Client: My target is replication factor A protein 3 from Russulaceae, possibly just one domain of it: MSNEPVSPRVNAARLKDFIGASHPVRFTGKVLSFSNDETYVLMEASDGGKVKVLLPPPPQPHDVTATFVEVVGTVVDASTIKLLTCIDMGSKLDLAMVNQVIELTFDPEFKGRIF

The starting design is a 72-residue minibinder: QNKERVIELFRKILRRLSKQDGNFLYYLTKLDSVEEFLDFLKEKGLDDILEEYSSEDFSDVYYLFKLLVKIQ

The predicted pose of the binder on its target:
Amino acid sequence: MSNEPVSPRVNAARLKDFIGASHPVRFTGKVLSFSNDETYVLMEASDGGKVKVLLPPPPQPHDVTATFVEVVGTVVDASTIKLLTCIDMGSKLDLAMVNQVIELTFDPEFKGRIF
Amino acid sequence: QNKERVIELFRKILRRLSKQDGNFLYYLTKLDSVEEFLDFLKEKGLDDILEEYSSEDFSDVYYLFKLLVKIQ
Repeated sequence: MSNEPVSPRVNAARLKDFIGASHPVRFTGKVLSFSNDETYVLMEASDGGKVKVLLPPPPQPHDVTATFVEVVGTVVDASTIKLLTCIDMGSKLDLAMVNQVIELTFDPEFKGRIF
Repeated sequence: QNKERVIELFRKILRRLSKQDGNFLYYLTKLDSVEEFLDFLKEKGLDDILEEYSSEDFSDVYYLFKLLVKIQ
């Protein structure tokens, strides 16, 4: 029924466009490090930007266990996402190619027709 | 690497298929191999593109389509 994606796929540069959105985004990237208190994980986005992904507070477990993941979450600010769910993308992923695919989904030629 | 060439091929296929059938992404989810992908493209009349690019280019593009529909 709906032609709009429920959770658009984004890179770091596009996060600012979704601040305050009522819907989550899908963010693909590489896990770099966890904060010392494990309140967030730092990720490298498909475009190379650094994004903080806020984790659920302990004792609630989080699913961030792979090197490459897709985070479904709500945008808090231009560099921060609050985690809702995490999808394992394995130990090898070409982020630059993922980024090109993401950018094509926002291309005016295709946006609103296919994506 | 030939990333720009692969993205240009990806864009060409998107453009041509979207003009024929707006639901082509659904049919792509049903493909199980690069060979089936090439047969699909041939069936859709994209023979000119099939002759222009290498088999490696089509393998890379097929992977991107599967990534696109899987991430969905």

How does it sit?

Consultant: Every structure and outcome here is computed rather than measured, with changes in binding reflecting how a prediction model judges each variant's interface. The binder's first helix lies along the target's M97, Q100, L104 and F110, forming salt bridges to D107 and E109. Its second helix meets I114 and F115, its fifth covers M97, V98 and V101, and its tail reaches R9, E70 and M89.

Client: The first round swaps K19E on the binder's first helix, where the lysine grazes the target's R113. What happens?

Consultant: It scores level with the parent, the best design so far, which stays. The glutamate also only brushes R113, probably too lightly for charge to matter.

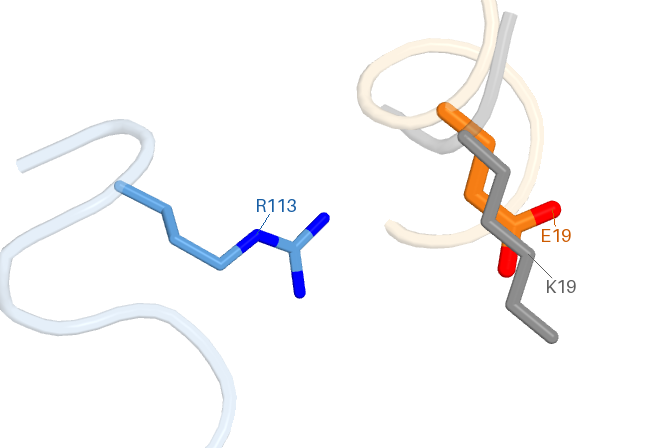
K19E beside the target's R113, with the old side chain gray, the new one orange and target residues blue. The close-ups each come from a single predicted structure, whose polar contacts are dashed; the text follows the consensus of the predictions, so the two can differ.

Client: Next is I7F/R11S/K70Q/Q72M. I7 rests on the target's Q100, while R11 pairs with D107 and E109 and leans on F110. K70 and Q72 skim R9, and Q72 also R26.

Consultant: That underperforms in silico, with no reliable docking arrangement. Serine cannot replace arginine's salt bridges, which may contribute, but the swaps can't be judged separately.

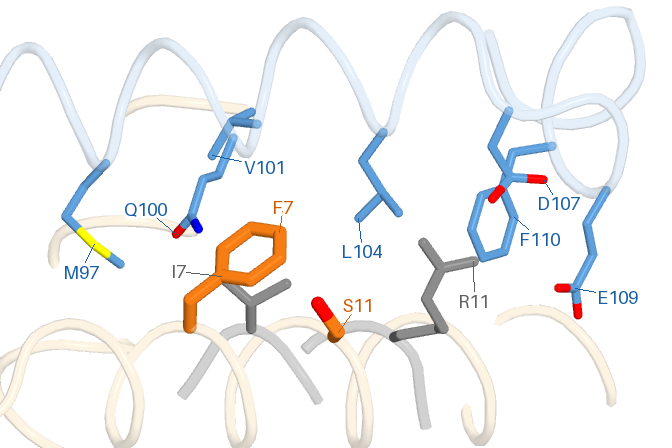
I7F and R11S among target residues including Q100, D107, E109 and F110.

Client: What about R11M/L14K/L25A/L68S? Besides R11, that changes L14, against the target's F110; L25, against I114 and F115; and L68, against V101 and F115.

Consultant: It is predicted to destabilize the complex severely, and its placement becomes uncertain. Replacing the leucines with charged or small residues plausibly strips away the greasy surface that covers the target's hydrophobic patch.

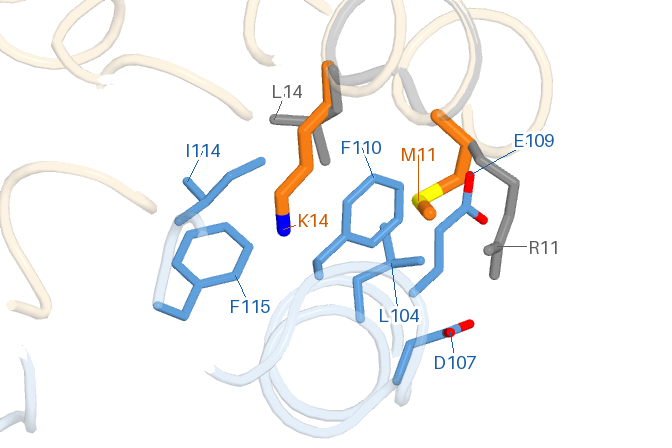
R11M and L14K near the target's F110, I114 and F115, with the variant laid onto the earlier design's pose.

Client: And I7V/R15F/F24R/I71P? I7 touches the target's Q100, R15 pairs with E109, and F24 lies on I114. I71 nestles against R9, E70 and M89, its backbone hydrogen-bonding to R9.

Consultant: This scores below the parent and yields no trustworthy pose. Losing a charge pair, putting a charge beside I114 or constraining the tail with proline could each be responsible.

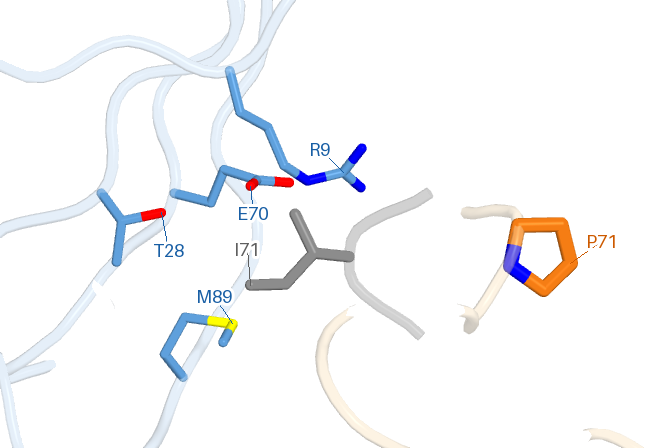
I71P near the target's R9, E70 and M89, with the variant superimposed on the earlier design's pose.

Client: Then L14I/L67Y/L68Q/K70P. The leucines meet the target's F110, V98, and V101 with F115, respectively, while K70 hardly reaches R9.

Consultant: The set is predicted to diminish binding, again without a dependable pose. Polar glutamine at 68 seems a poor match for its nonpolar neighbors, though nothing isolates it.

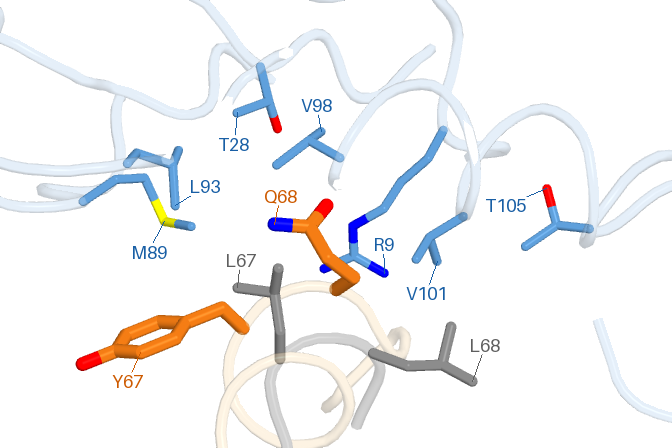
L68Q and L67Y near the target's R9, M89, V98 and V101.

Client: How about I49L, in the binder's fourth helix? That isoleucine has no lasting contact with the target.

Consultant: Predicted binding is essentially unchanged, so the starting design remains the parent. The leucine stays clear of the target too.

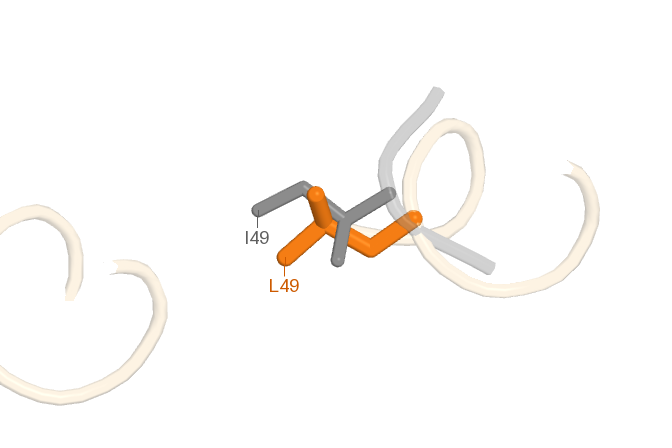
I49L, with no target residue near enough to draw.

Client: What does L67W do? This leucine, in the fifth helix, rests on the target's V98.

Consultant: It outperforms the parent in silico by a wide margin and takes its place. Tryptophan spreads across the target's R9, M89, V98, V101 and I102 and hydrogen-bonds to E70. The backbone at binder positions 67 and 68 now bonds to R9, which I71 releases. The large ring probably fills a hollow that leucine left partly empty, while its NH suits the acidic rim.

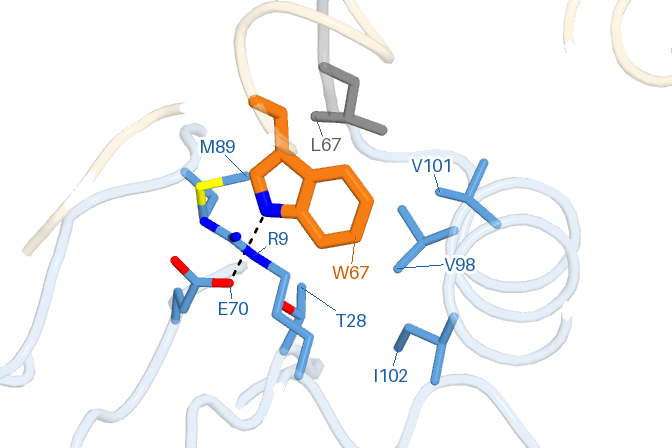
L67W among the target's R9, E70, M89, V98, V101 and I102.

Client: On that new parent comes K3E/K66Q. K3, in the first helix, touches the target's M97 and now forms a salt bridge with D94. K66 makes no consistent contact.

Consultant: The pair scores about the same and isn't kept. E3 still lies on M97 but brings a like charge close to D94, and Q66 remains uninvolved. Apparently that salt bridge is dispensable.

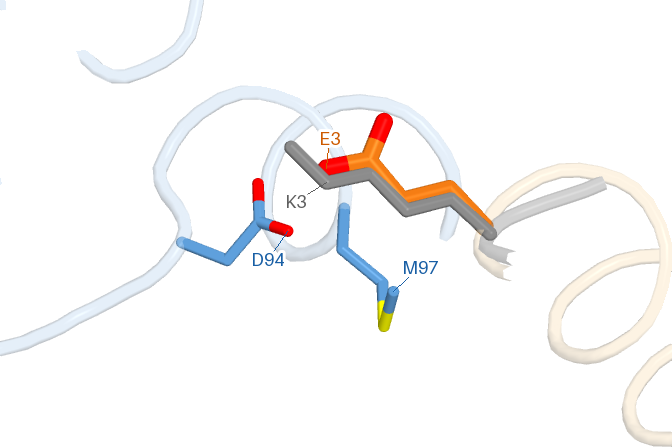
K3E beside the target's D94 and M97.

Client: And K19L/L68D? K19 brushes the target's R113. L68 sits on V101 and F115, with its backbone bonded to R9.

Consultant: Here the swaps are predicted to diminish binding sharply, and no convincing pose emerges. Since position 19 tolerated a charge reversal, I suspect D68: burying a carboxylate against nonpolar side chains is costly.

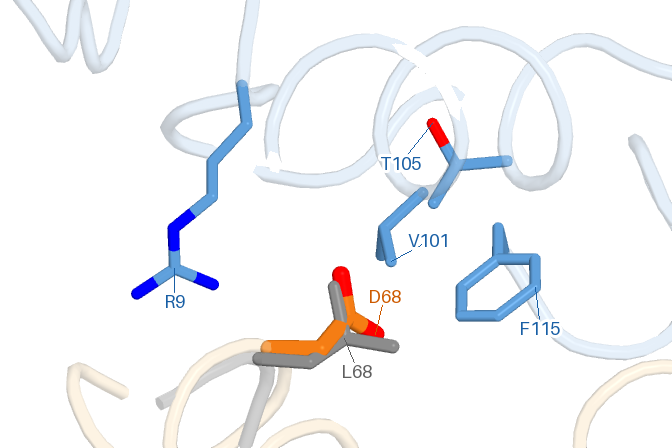
L68D near the target's R9, V101 and F115.

Client: Next, K3R/G22P. K3 has its contacts with the target's D94 and M97, and G22, in a loop, skims R113 and I114.

Consultant: Together they are predicted to stabilize the complex, and both carry forward. R3 keeps the D94 salt bridge and M97 contact while adding A96. P22 touches as lightly as glycine did. Broader packing by arginine or a stiffer loop might explain the gain.

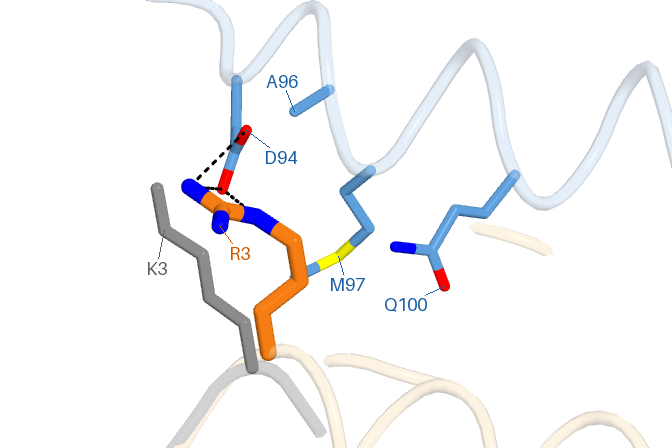
K3R beside the target's D94, A96, M97 and Q100.

Client: What of S18G/Y63F/K70R/I71D? S18 hydrogen-bonds to the target's R113 and touches I114, while Y63 has no regular partner. In the tail, K70's backbone bonds to R26, which I71 only grazes.

Consultant: This combination scores above the parent and replaces it. F63 settles on the target's L93, R70 lies against I87, and D71 forms a salt bridge with R26. G18 gives up the hydrogen bonds, but the binder's P22 now rests on R113. The added contacts may outweigh the loss, though no single swap can claim the credit.

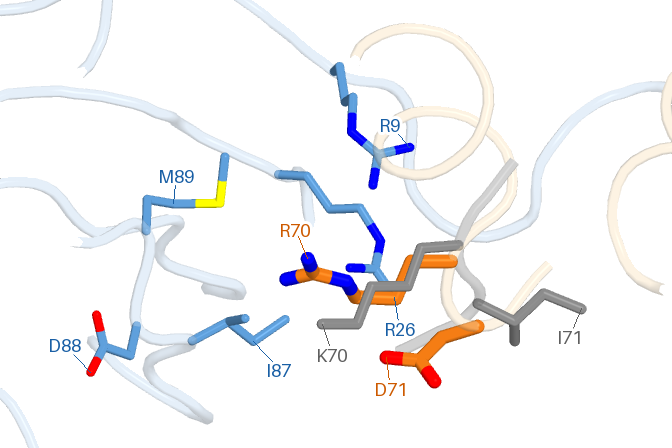
K70R and I71D near the target's R26, I87, D88 and M89.

Client: Now R11N/L14Q/F63W/L68I. In this parent, R11 leans on the target's F110, and L14 covers F110, I114 and F115. F63 meets L93, and L68 holds V101, F115 and R9.

Consultant: It underperforms badly in silico. N11 shifts to L104, Q14 retains only F110, and the binder's R15 stops packing against E109. W63 adds M89, and I68 keeps leucine's contacts. Weaker hydrophobic cover at 14 is a likely contributor, although the swaps aren't separated.

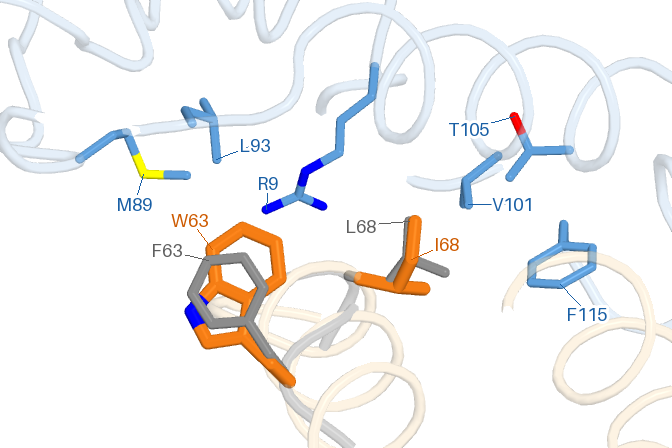
L68I and F63W near the target's M89, L93, V101 and F115.

Client: What about F10M alone? The phenylalanine, in the first helix, lies on the target's V101 and L104.

Consultant: It is predicted to leave binding much as it is, so F10 stays. Methionine reaches the same residues, with some contacts shifting elsewhere. That suggests hydrophobic bulk is enough here, without a ring.

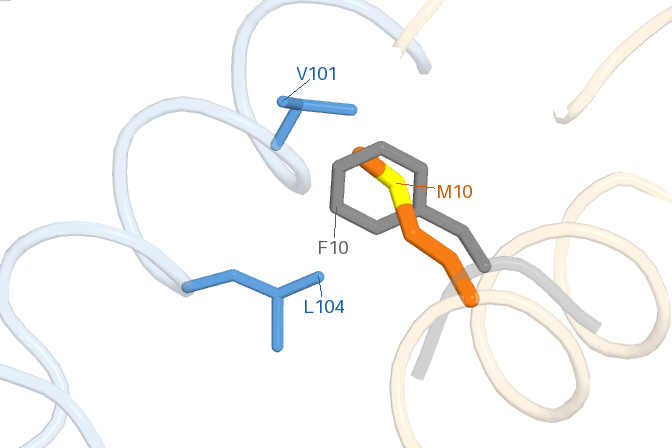
F10M against the target's V101 and L104.

Client: Then R3N/W67L. R3 engages the target's D94, A96 and M97, and W67 spans the site from R9 and E70 to I102.

Consultant: That is predicted to destabilize the complex. N3 keeps only M97, while L67 keeps M89 and the backbone bond to R9. Given tryptophan's earlier gain on its own, its removal probably explains much of the decline.

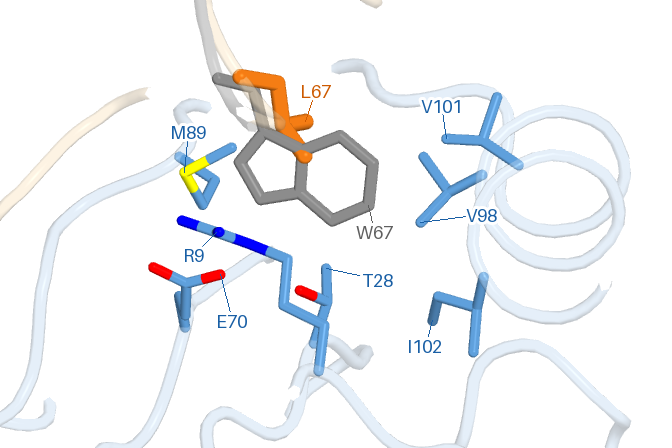
W67L among the target's R9, E70, M89, V98, V101 and I102.

Client: And P22T/D71K? P22 rests on the target's R113, and D71 pairs with R26.

Consultant: The variant scores on a par with the parent and isn't adopted. T22 still touches R113, and K71 trades the salt bridge for a backbone hydrogen bond to R26. Neither the proline nor that charge pair appears essential.

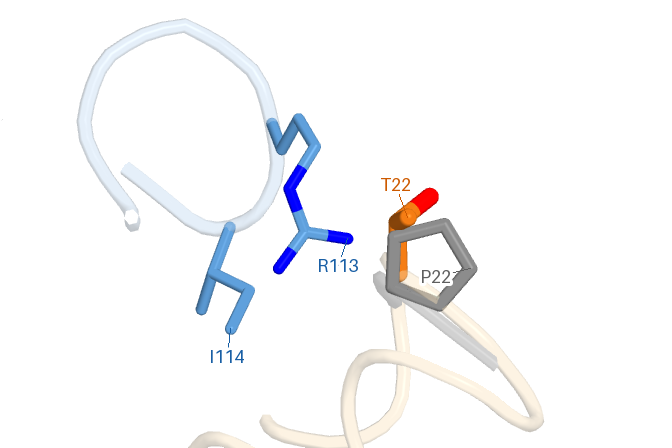
P22T beside the target's R113 and I114.

Client: How does W67F fare? The tryptophan contacts the target's R9, M89, V98, V101 and I102 and hydrogen-bonds to E70.

Consultant: It scores below the parent. Phenylalanine keeps R9, M89 and V98 and picks up T28, but loses V101, I102 and the E70 bond. An aromatic ring alone seems insufficient without tryptophan's reach or its hydrogen-bond donor.

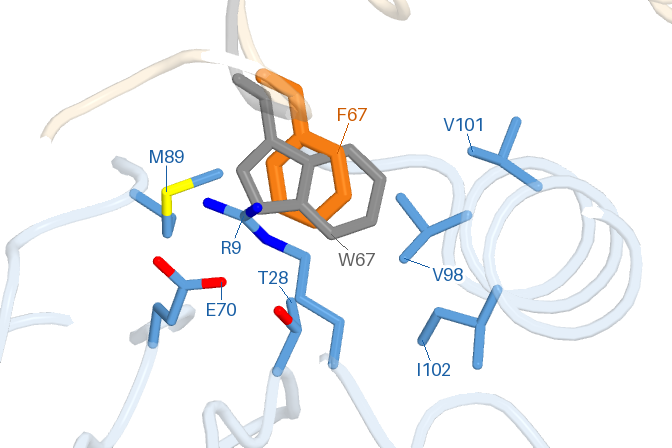
W67F among the target's R9, T28, E70, M89, V98, V101 and I102.

Client: And R3V/R11Y/F24L/Q72E? R3 meets the target's D94, A96 and M97, R11 touches F110, F24 lies on I114, and Q72 skims R9 and R26.

Consultant: These are predicted to diminish binding greatly. V3 retains only M97, L24 loses steady contact, and the binder's P22 slips off R113. Y11 keeps F110 and hydrogen-bonds to E109, and E72's backbone bonds to R26. Thinner packing around R113 and I114 may contribute, but the contacts don't settle the cause.

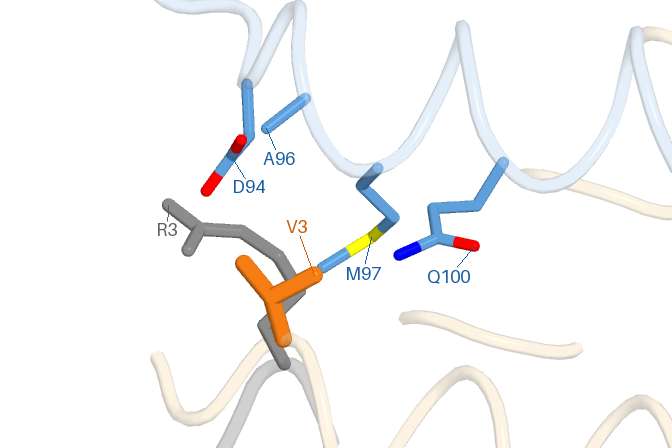
R3V beside the target's D94, A96, M97 and Q100.

Client: Which design comes out best?

Consultant: The one carrying K3R/S18G/G22P/Y63F/L67W/K70R/I71D, which far outperforms the start in silico and has a confidently predicted interface: QNRERVIELFRKILRRLGKQDPNFLYYLTKLDSVEEFLDFLKEKGLDDILEEYSSEDFSDVYFLFKWLVRDQ

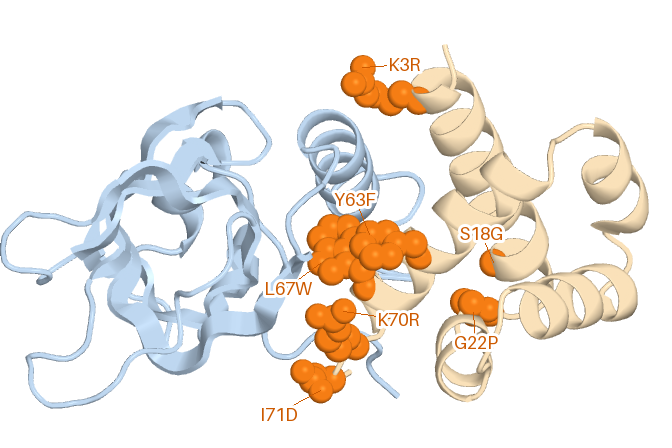
The final complex, with the target pale blue, the binder pale orange and side chains that differ from the start as orange spheres.

Client: So what does this target want from a binder?

Consultant: Above all, the predictions favor tryptophan at binder position 67, packing among the target's M89, V98, V101 and I102 and hydrogen-bonding to E70, with the adjacent backbone bonded to R9. Leucine and phenylalanine both fall short there.

They also favor continuous nonpolar cover from the target's M97 through V101 and L104 to F110, I114 and F115. The binder supplies it with phenylalanine or methionine at 10, leucines at 14, 25, 64 and 68, and phenylalanine at 24. Around that core, arginines at 3, 11 and 15 suit the edge near D94, E109 and F110, while F63 and R70 extend onto L93 and I87. Most of this support comes from contacts and grouped swaps, so it is less certain.

Binder positions 19, 22, 49, 66 and 71 tolerate some change. What the predictions argue against is shrinking W67, or putting polar or charged side chains at 14, 24 or 68, where they face the target's hydrophobic surface.